An arginine stands on one edge of the site considered here, offering both a positive charge and a long aliphatic stem beside a patch rich in leucines. The target is the twitching motility protein PilT from Bacteroidota, and the starting design is a two-helix minibinder of 63 residues. All structures and binding effects are model predictions, and experiments might show otherwise.

Target sequence: MNGRFLLDTNAVIGLLSGNAALLQLLKGAKWIGISVIVELEFLSFPQLSDSDAKLFAQFKSRVETISLDSTNEDLLQNIVRIRQKSKIKLPDAIIAATAMNENAALVSNDVSFNRIDHLNLLTF

Starting design: MSEETITEDFLLWLLSVNDRAIERLEERNGGGDEDDDSLIDDYMEAREVILEMLEEAEEEEQQ

Folding the sequences together gives this model.
Amino acid sequence: MNGRFLLDTNAVIGLLSGNAALLQLLKGAKWIGISVIVELEFLSFPQLSDSDAKLFAQFKSRVETISLDSTNEDLLQNIVRIRQKSKIKLPDAIIAATAMNENAALVSNDVSFNRIDHLNLLTF
Amino acid sequence: MSEETITEDFLLWLLSVNDRAIERLEERNGGGDEDDDSLIDDYMEAREVILEMLEEAEEEEQQ
């Protein structure tokens, strides 16, 4: 295990909400990242309070946010392949491709990610 | 030497988030919220894990 973890939106929520199993999974982590899609999903929650947004900003300042860059041809090609092969939603395909491109385990309880070949998926 | 571990700053920040959540739930402890005690227990368990991670980070720093 290379200590590199990409968190989906629910994993970020779990981390900020006292999920002990998730914290156990992250022992020894060297790098934590999120896709910019996760930032958008988190900040788009209709019931998001100002304090939740501030908490997320503090979290974001301490981890790496991976943008969706149109010049990253490998990432774009992998997103397209995942969508075509697995019928997974575009936001999830971006998250999964980002984890693979960053050589990181994706931390998520969403079972739809099980359909993606070569994804290192860790559930909590 | 690996360049990165989860930093002490990250873990201390996360501990403060966790402790603030416990504090807010205890302030609401008037008996009206059915899930507050369960949430406090969850945050307390997470708190113990964060403290273990901090202890490990401190041991590594002293190497």
């Amino acid at each position: 295990m290379n200590g590199r973890f990409l968190l989906d939106t629910n994993a970020v929520i779990g981390l900020l909400s006292g999920n002990a199993a998730l914290l156990q999974l992250l022992k020894g982590a060297k790098w934590i990242g999120i896709s910019v899609i996760v930032e958008l999903e988190f900040l788009s929650f209709p019931q998001l309070s100002d304090s939740d947004a501030k908490l997320f900003a503090q979290f974001k300042s301490r981890v790496e946010t991976i943008s969706l860059d149109s010049t990253n041809e490998d990432l774009l090609q992998n997103i397209v392949r995942i969508r075509q092969k697995s019928k997974i939603k575009l936001p999830d395909a971006i998250i999964a491709a980002t984890a693979m491109n960053e050589n990181a385990a994706l931390v998520s309880n969403d079972v739809s990610f099980n359909r993606i070949d070569h994804l290192n998926l860790l559930t909590f | 030497m690996s360049e990165e571990t989860i930093t002490e700053d990250f873990l201390l920040w996360l501990l403060s988030v966790n402790d603030r959540a416990i504090e807010r739930l205890e302030e609401r402890n008037g008996g009206g919220d059915e899930d507050d005690d369960s949430l406090i227990d969850d945050y307390m368990e997470a708190r113990e894990v964060i403290l273990e991670m901090l202890e490990e980070a401190e041991e590594e720093e002293q190497q």

The binder's first helix places Asp9 against that arginine, Arg62, and lays Phe10, Trp13, Leu14 and Val17 over the neighbouring nonpolar surface. Its second helix runs along the target from Ser17 to Lys27.

The first mutant, D9L+L14F, alters the binder's Asp9, which forms a salt bridge with the target's Arg62, and Leu14, which rests on the target's Leu15. Predicted binding is much weaker. Leu9 makes no lasting contact, while Phe14 spreads over the target's Leu15, Leu16 and Leu23, and the binder's Trp13 loses Leu16. The missing charge pair and crowding by the ring could both contribute.

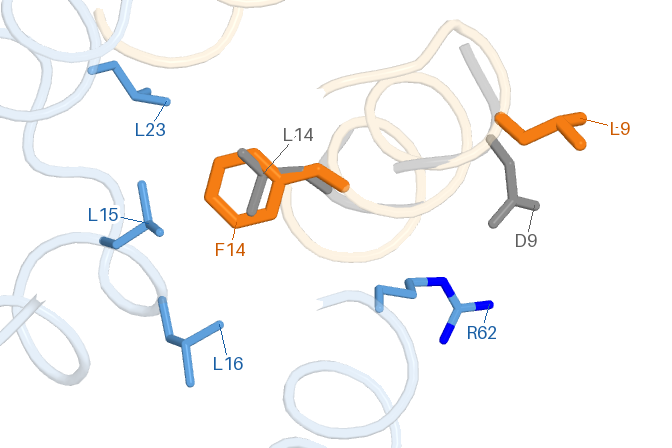
D9L+L14F near the target's Leu15, Leu16, Leu23 and Arg62, with old side chains gray, new ones orange and target residues blue. These views use one predicted model apiece and draw its polar contacts as dashes; the text follows the consensus of the predictions, so the two can differ.

D9E+M53F lengthens the acid paired with Arg62 and replaces the binder's Met53, which lies against the target's Lys27. The mutant is predicted to bind more weakly. Glu9 keeps the charge but not the salt bridge, suggesting that reach matters. Phe53 touches the target's Leu23, Gln24 and Lys27, and that lysine switches its binder partner from Glu52 to Glu56. Either edit could be responsible.

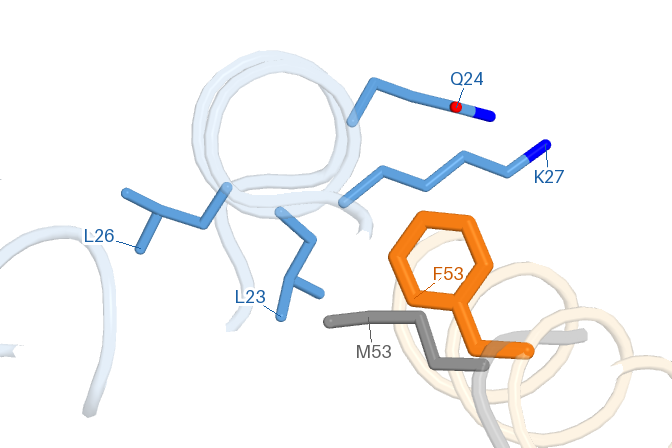
M53F beside the target's Leu23, Gln24, Leu26 and Lys27.

In D42N+Y43R, the binder gives up Asp42, which grazes the target's Gly18, and Tyr43, which covers Ser17 and Gly18. Predicted binding is stronger, and this becomes the best design so far. Asn42 remains peripheral, but Arg43 keeps the tyrosine's contacts and adds hydrogen bonds to the backbone of the target's Leu16 and Ser17. Carbonyls exposed at the end of a helix suit a guanidinium group, a plausible source of the gain, although the loss of an acid may also help.

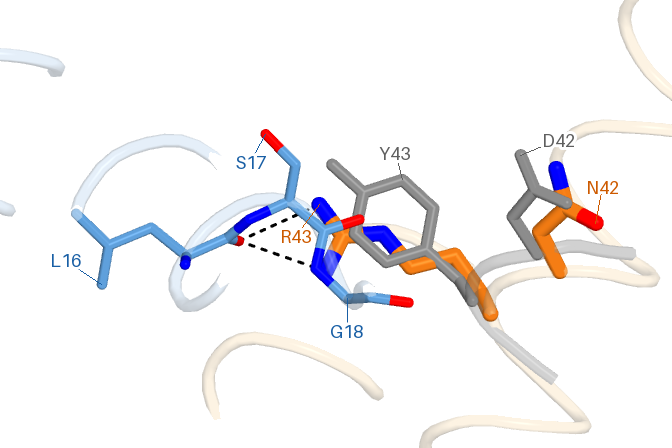
D42N+Y43R beside the target's Leu16, Ser17 and Gly18.

On that background, W13V+A46L edits the binder's Ala46, which faces the target's Gly18, and Trp13, which touches the target's Leu16, Leu55, Gln58, Phe59 and Arg62 and hydrogen-bonds to Gln58. Binding is predicted to be far weaker. The mutant cannot be placed reliably on the target, so its contacts are unknown. Valine could hardly fill the space of an indole, and leucine may be too large opposite the glycine.

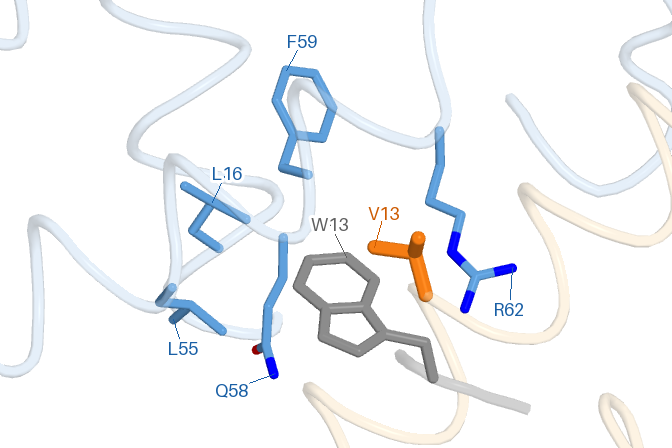
W13V with the target's Leu16, Leu55, Gln58, Phe59 and Arg62.

F10M+A46V changes the same alanine together with the binder's Phe10, which here contacts the target's Ile32, Phe59, Arg62 and Val63. The result is weaker predicted binding. Met10 retains only Phe59 and Arg62. Val46 extends to the target's Asn19 and Ala20, and the binder's Asn42 gains a hydrogen bond to the Gly18 backbone, but Arg43 loses its bond to Leu16. The extra bulk may shift the second helix, though the reduced coverage at position 10 could also matter.

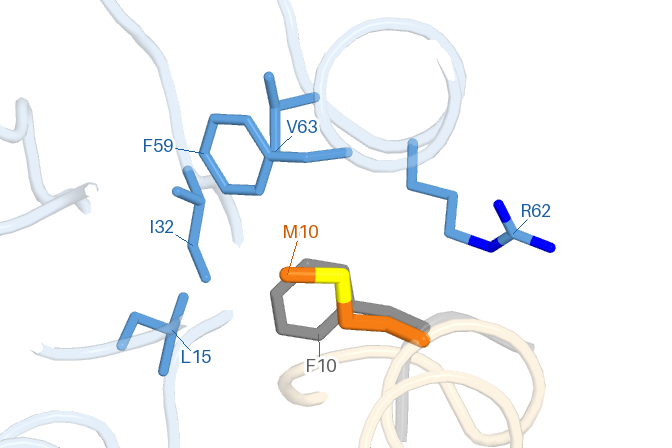
F10M among the target's Leu15, Ile32, Phe59, Arg62 and Val63.

L14F+M53L replaces the binder's Leu14, on the target's Leu15, and Met53, which now spans the target's Leu23, Leu26 and Lys27. Predicted binding weakens sharply. Phe14 again reaches Leu16 and Leu23 as well as Leu15, whereas Leu53 keeps only Lys27. Methionine's unbranched chain may fit this surface better, but the ring at position 14 is an equally plausible cause.

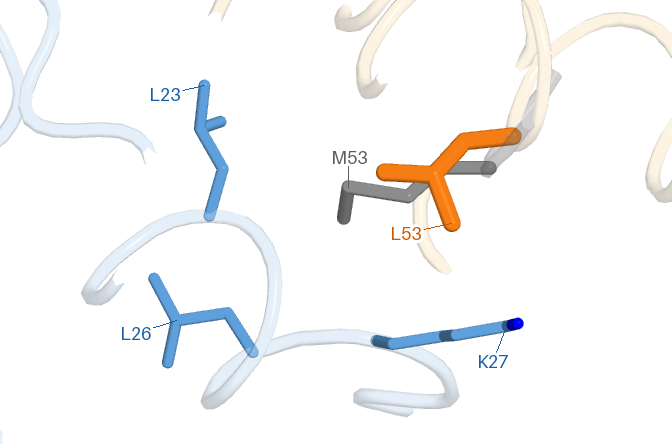
M53L near the target's Leu23, Leu26 and Lys27.

I6L+R43D edits the binder's Ile6, next to the target's Ala29 and Lys30, and Arg43, with its bonds to the backbone of Leu16 and Ser17. Much weaker binding is predicted. Leu6 adds contact with the target's Ile32 and a main-chain hydrogen bond with Lys30, while Asp43 only brushes Ser17. A carboxylate cannot donate hydrogen bonds to carbonyls and may be repelled by them, making it the likelier cause.

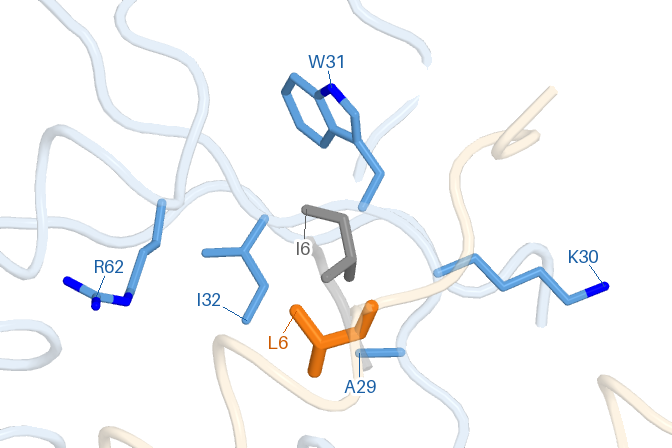
I6L beside the target's Ala29, Lys30, Trp31, Ile32 and Arg62.

T7M+V49I involves the binder's Thr7, which has no persistent contact, and Val49, which meets the target's Leu23 and Gln24. The prediction is for stronger binding, and both edits join Asn42 and Arg43 in the best design so far. Met7 reaches the target's Ala29, Lys30 and Ile32, and Ile49 adds Ala20. Although the binder's Phe10 loses Arg62 and its Arg43 loses Gly18, the new side chains probably bury more nonpolar surface; their separate shares are unknown.

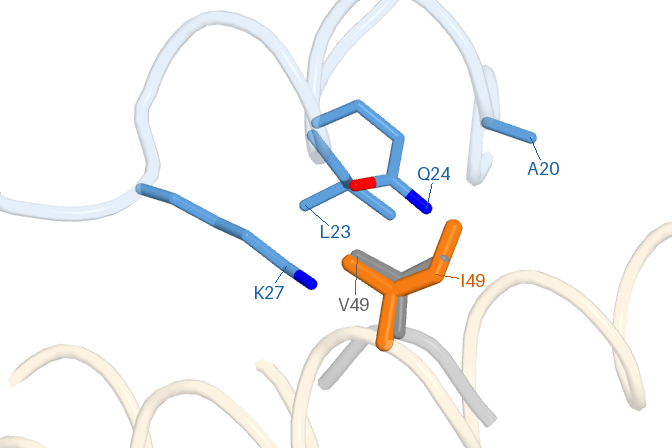
V49I against the target's Ala20, Leu23, Gln24 and Lys27.

V17F+R43I replaces the binder's Val17, which touches the target's Leu55, and Arg43, now bonded to the Leu16 backbone and lying against Ser17. This mutant's predicted binding is far weaker. Phe17 adds contact with Leu16, but Ile43 scarcely reaches Ser17 and has no side-chain donor. The lost hydrogen bond offers one explanation and crowding by the ring another.

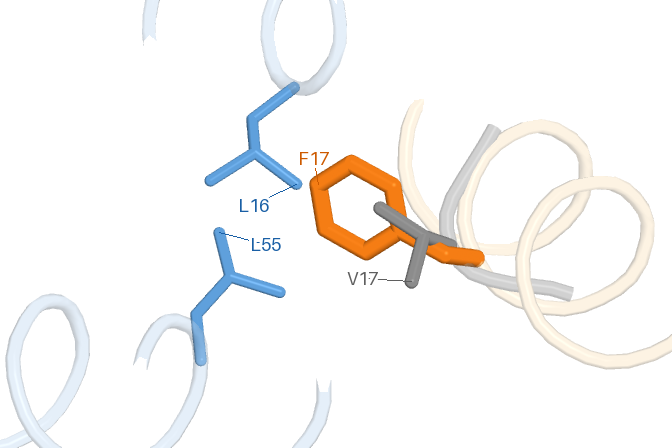
V17F near the target's Leu16 and Leu55.

L25E+A57V changes two binder residues, Leu25 and Ala57, that have no regular contact with the target. Predicted binding is essentially unchanged, and the edits are not kept. The replacements also stay clear of the interface, which probably explains their tolerance.

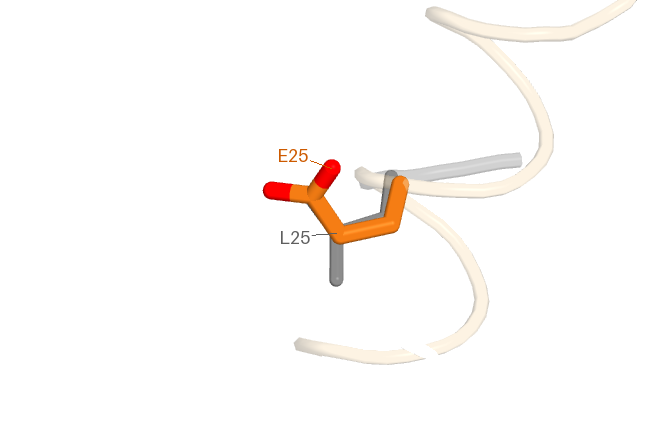
L25E, with no target residue close enough to be drawn.

F10Y+L14F alters the binder's Phe10, now among the target's Leu15, Ile32, Phe59 and Val63, and its neighbour on Leu15, Leu14. Predicted binding is considerably weaker. Tyr10 gives up Leu15 and Val63 and meets Arg62, while Phe14 spreads onto Leu16 and Leu23 as before. The hydroxyl may suit this nonpolar patch poorly. Phe14 has also accompanied a large loss with three different partners, which suggests that it is too bulky, although it is never tested alone.

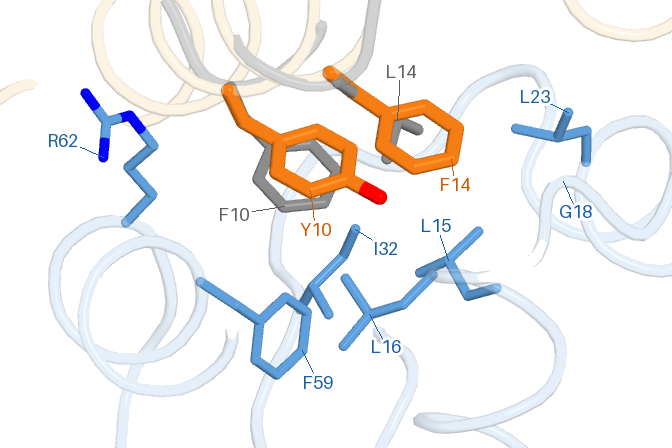
F10Y+L14F with the target's Leu15, Leu16, Leu23, Ile32, Phe59 and Arg62.

I6R+F10L edits the same Phe10 and the binder's Ile6, which no longer holds any contact. There is little change in predicted binding, and the best design so far stands. Leu10 touches the target's Phe59, Arg62 and Val63 but not Leu15 or Ile32, and Arg6 hydrogen-bonds to the Val63 backbone. That bond may offset a smaller nonpolar footprint, or leucine may simply be adequate.

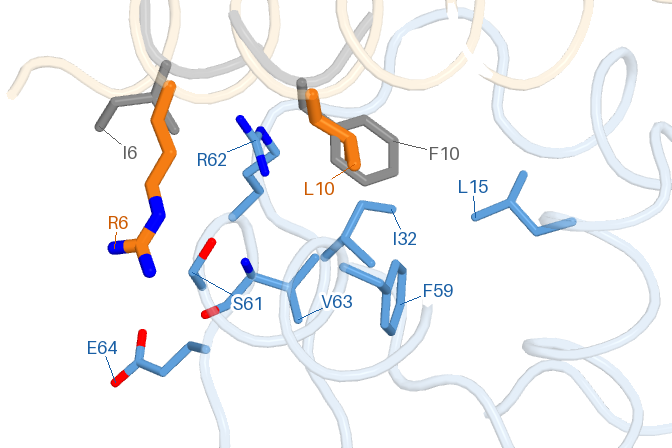
I6R+F10L near the target's Leu15, Ile32, Phe59, Arg62 and Val63.

I50L+E59A replaces the binder's Ile50, on the target's Leu23, and Glu59, which lies off the interface. Predicted binding stays about the same, so neither edit is carried forward. Leu50 still meets Leu23, as the binder's Met53 now does, and Ala59 remains out of contact. Either isomer appears able to cover the leucine.

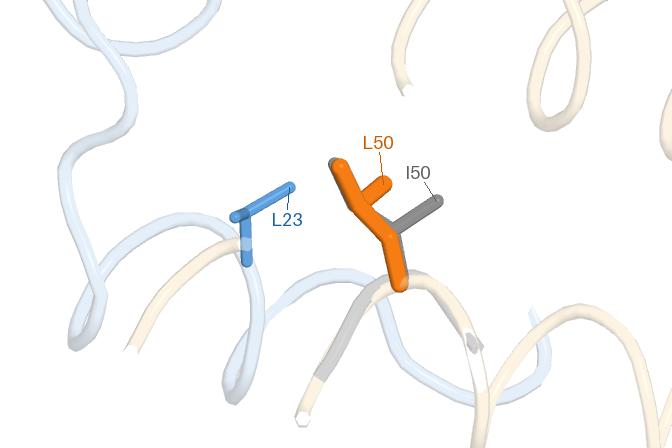
I50L beside the target's Leu23.

In E34P+L54I, neither of the original binder residues, Glu34 and Leu54, engages the target. The mutant is level with the best design so far in predicted binding and does not replace it. Pro34 and Ile54 make no lasting contact either, and the proline is perhaps tolerated because it sits near the start of its helix.

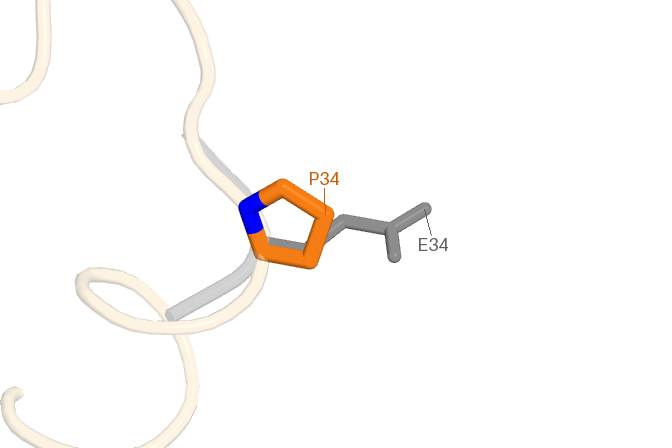
E34P, with no target residue near enough to appear.

F10R+L14V changes the binder's Phe10 and Leu14, which share the target's Leu15, with the ring also covering Ile32, Phe59 and Val63. Predicted binding becomes much weaker. No dependable arrangement of the complex emerges, so any reason rests on chemistry alone. Arginine would bring a charge into a nonpolar patch near the target's Arg62, and valine may fall short of Leu15.

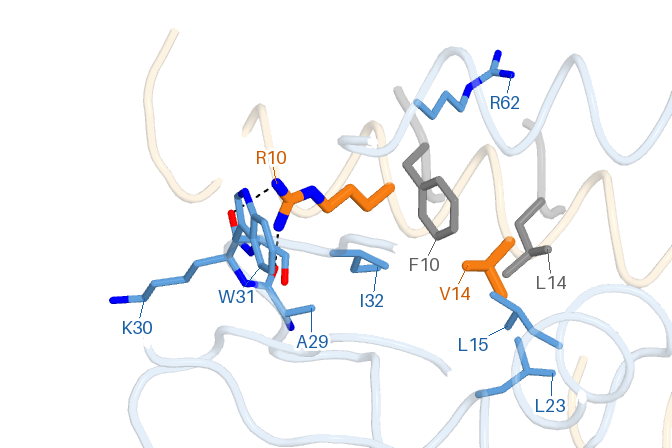
F10R+L14V with the target's Leu15, Leu23, Ile32 and Arg62.

N18D+R43K edits the binder's Asn18, at the fringe of the target's Gly18, and Arg43, which bonds to the Leu16 backbone and contacts Ser17. Weaker binding is predicted. Asp18 remains marginal, and Lys43 bonds to the Ser17 backbone instead. Positive charge alone may not replace the broad guanidinium group, though the new acid nearby could also be unfavorable.

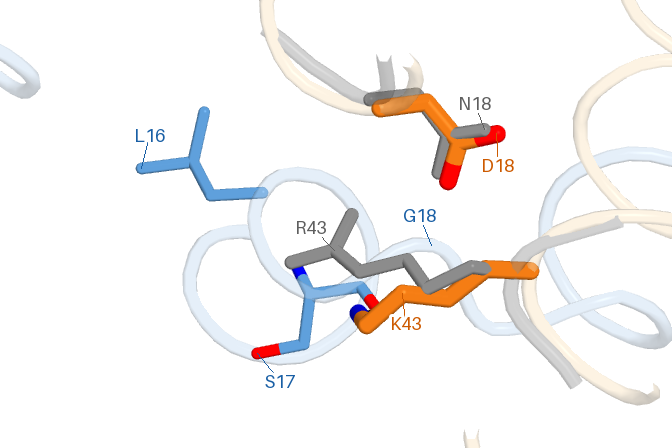
N18D+R43K beside the target's Leu16, Ser17 and Gly18.

D9E+L14H returns to the binder's Asp9, paired with the target's Arg62, and Leu14, on the target's Leu15. Predicted binding is weaker. Glu9 again fails to hold the salt bridge. His14 touches Leu15 and Leu23 and hydrogen-bonds to the Leu15 backbone, which may not repay the cost of burying a polar ring. The two effects cannot be separated.

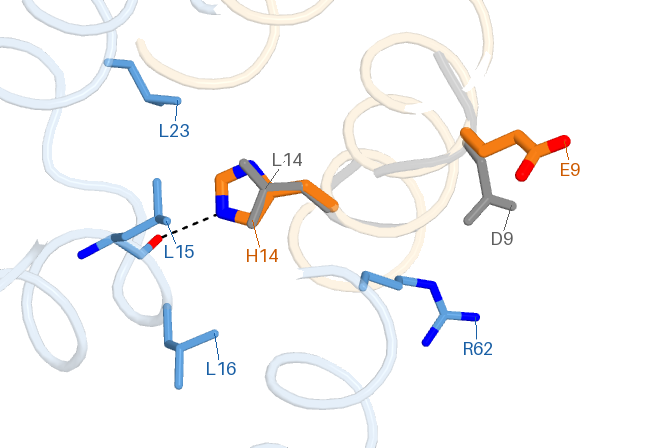
D9E+L14H near the target's Leu15, Leu16, Leu23 and Arg62.

The best design overall is therefore T7M+D42N+Y43R+V49I, with a confidently modelled interface and stronger predicted binding than the starting design.

Final sequence: MSEETIMEDFLLWLLSVNDRAIERLEERNGGGDEDDDSLIDNRMEAREIILEMLEEAEEEEQQ

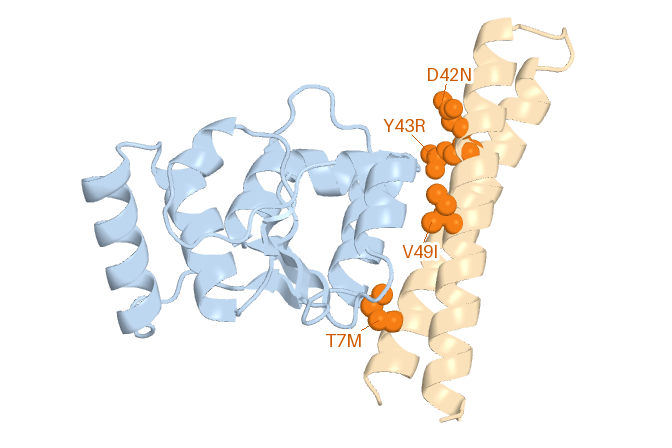
The final complex, with the target pale blue, the binder pale orange and the side chains that differ from the start as orange spheres.

Although every inference comes from paired edits, the predictions favor a nonpolar core on the binder's first helix: Trp13 between the target's Leu16 and Arg62, phenylalanine at position 10 near Phe59 (or leucine, when accompanied by Arg6), Leu14 on Leu15 and Val17 on Leu55. Around this core they favor Met7 reaching the target's Ile32 and the short acid Asp9 facing Arg62. On the binder's second helix they favor Arg43 donating to the target's backbone at Leu16, a small residue at position 46 opposite Gly18, Ile49 and either isoleucine or leucine at position 50 over Leu23, and Glu52 and Met53 beside Lys27.

The predictions weigh against shrinking Trp13, placing rings at binder positions 14, 17 or 53, putting a charge at position 10, enlarging Ala46, and replacing Asp9 or Arg43, even with residues of like charge. Edits away from the interface make little computed difference, and added contacts do not by themselves bring stronger predicted binding.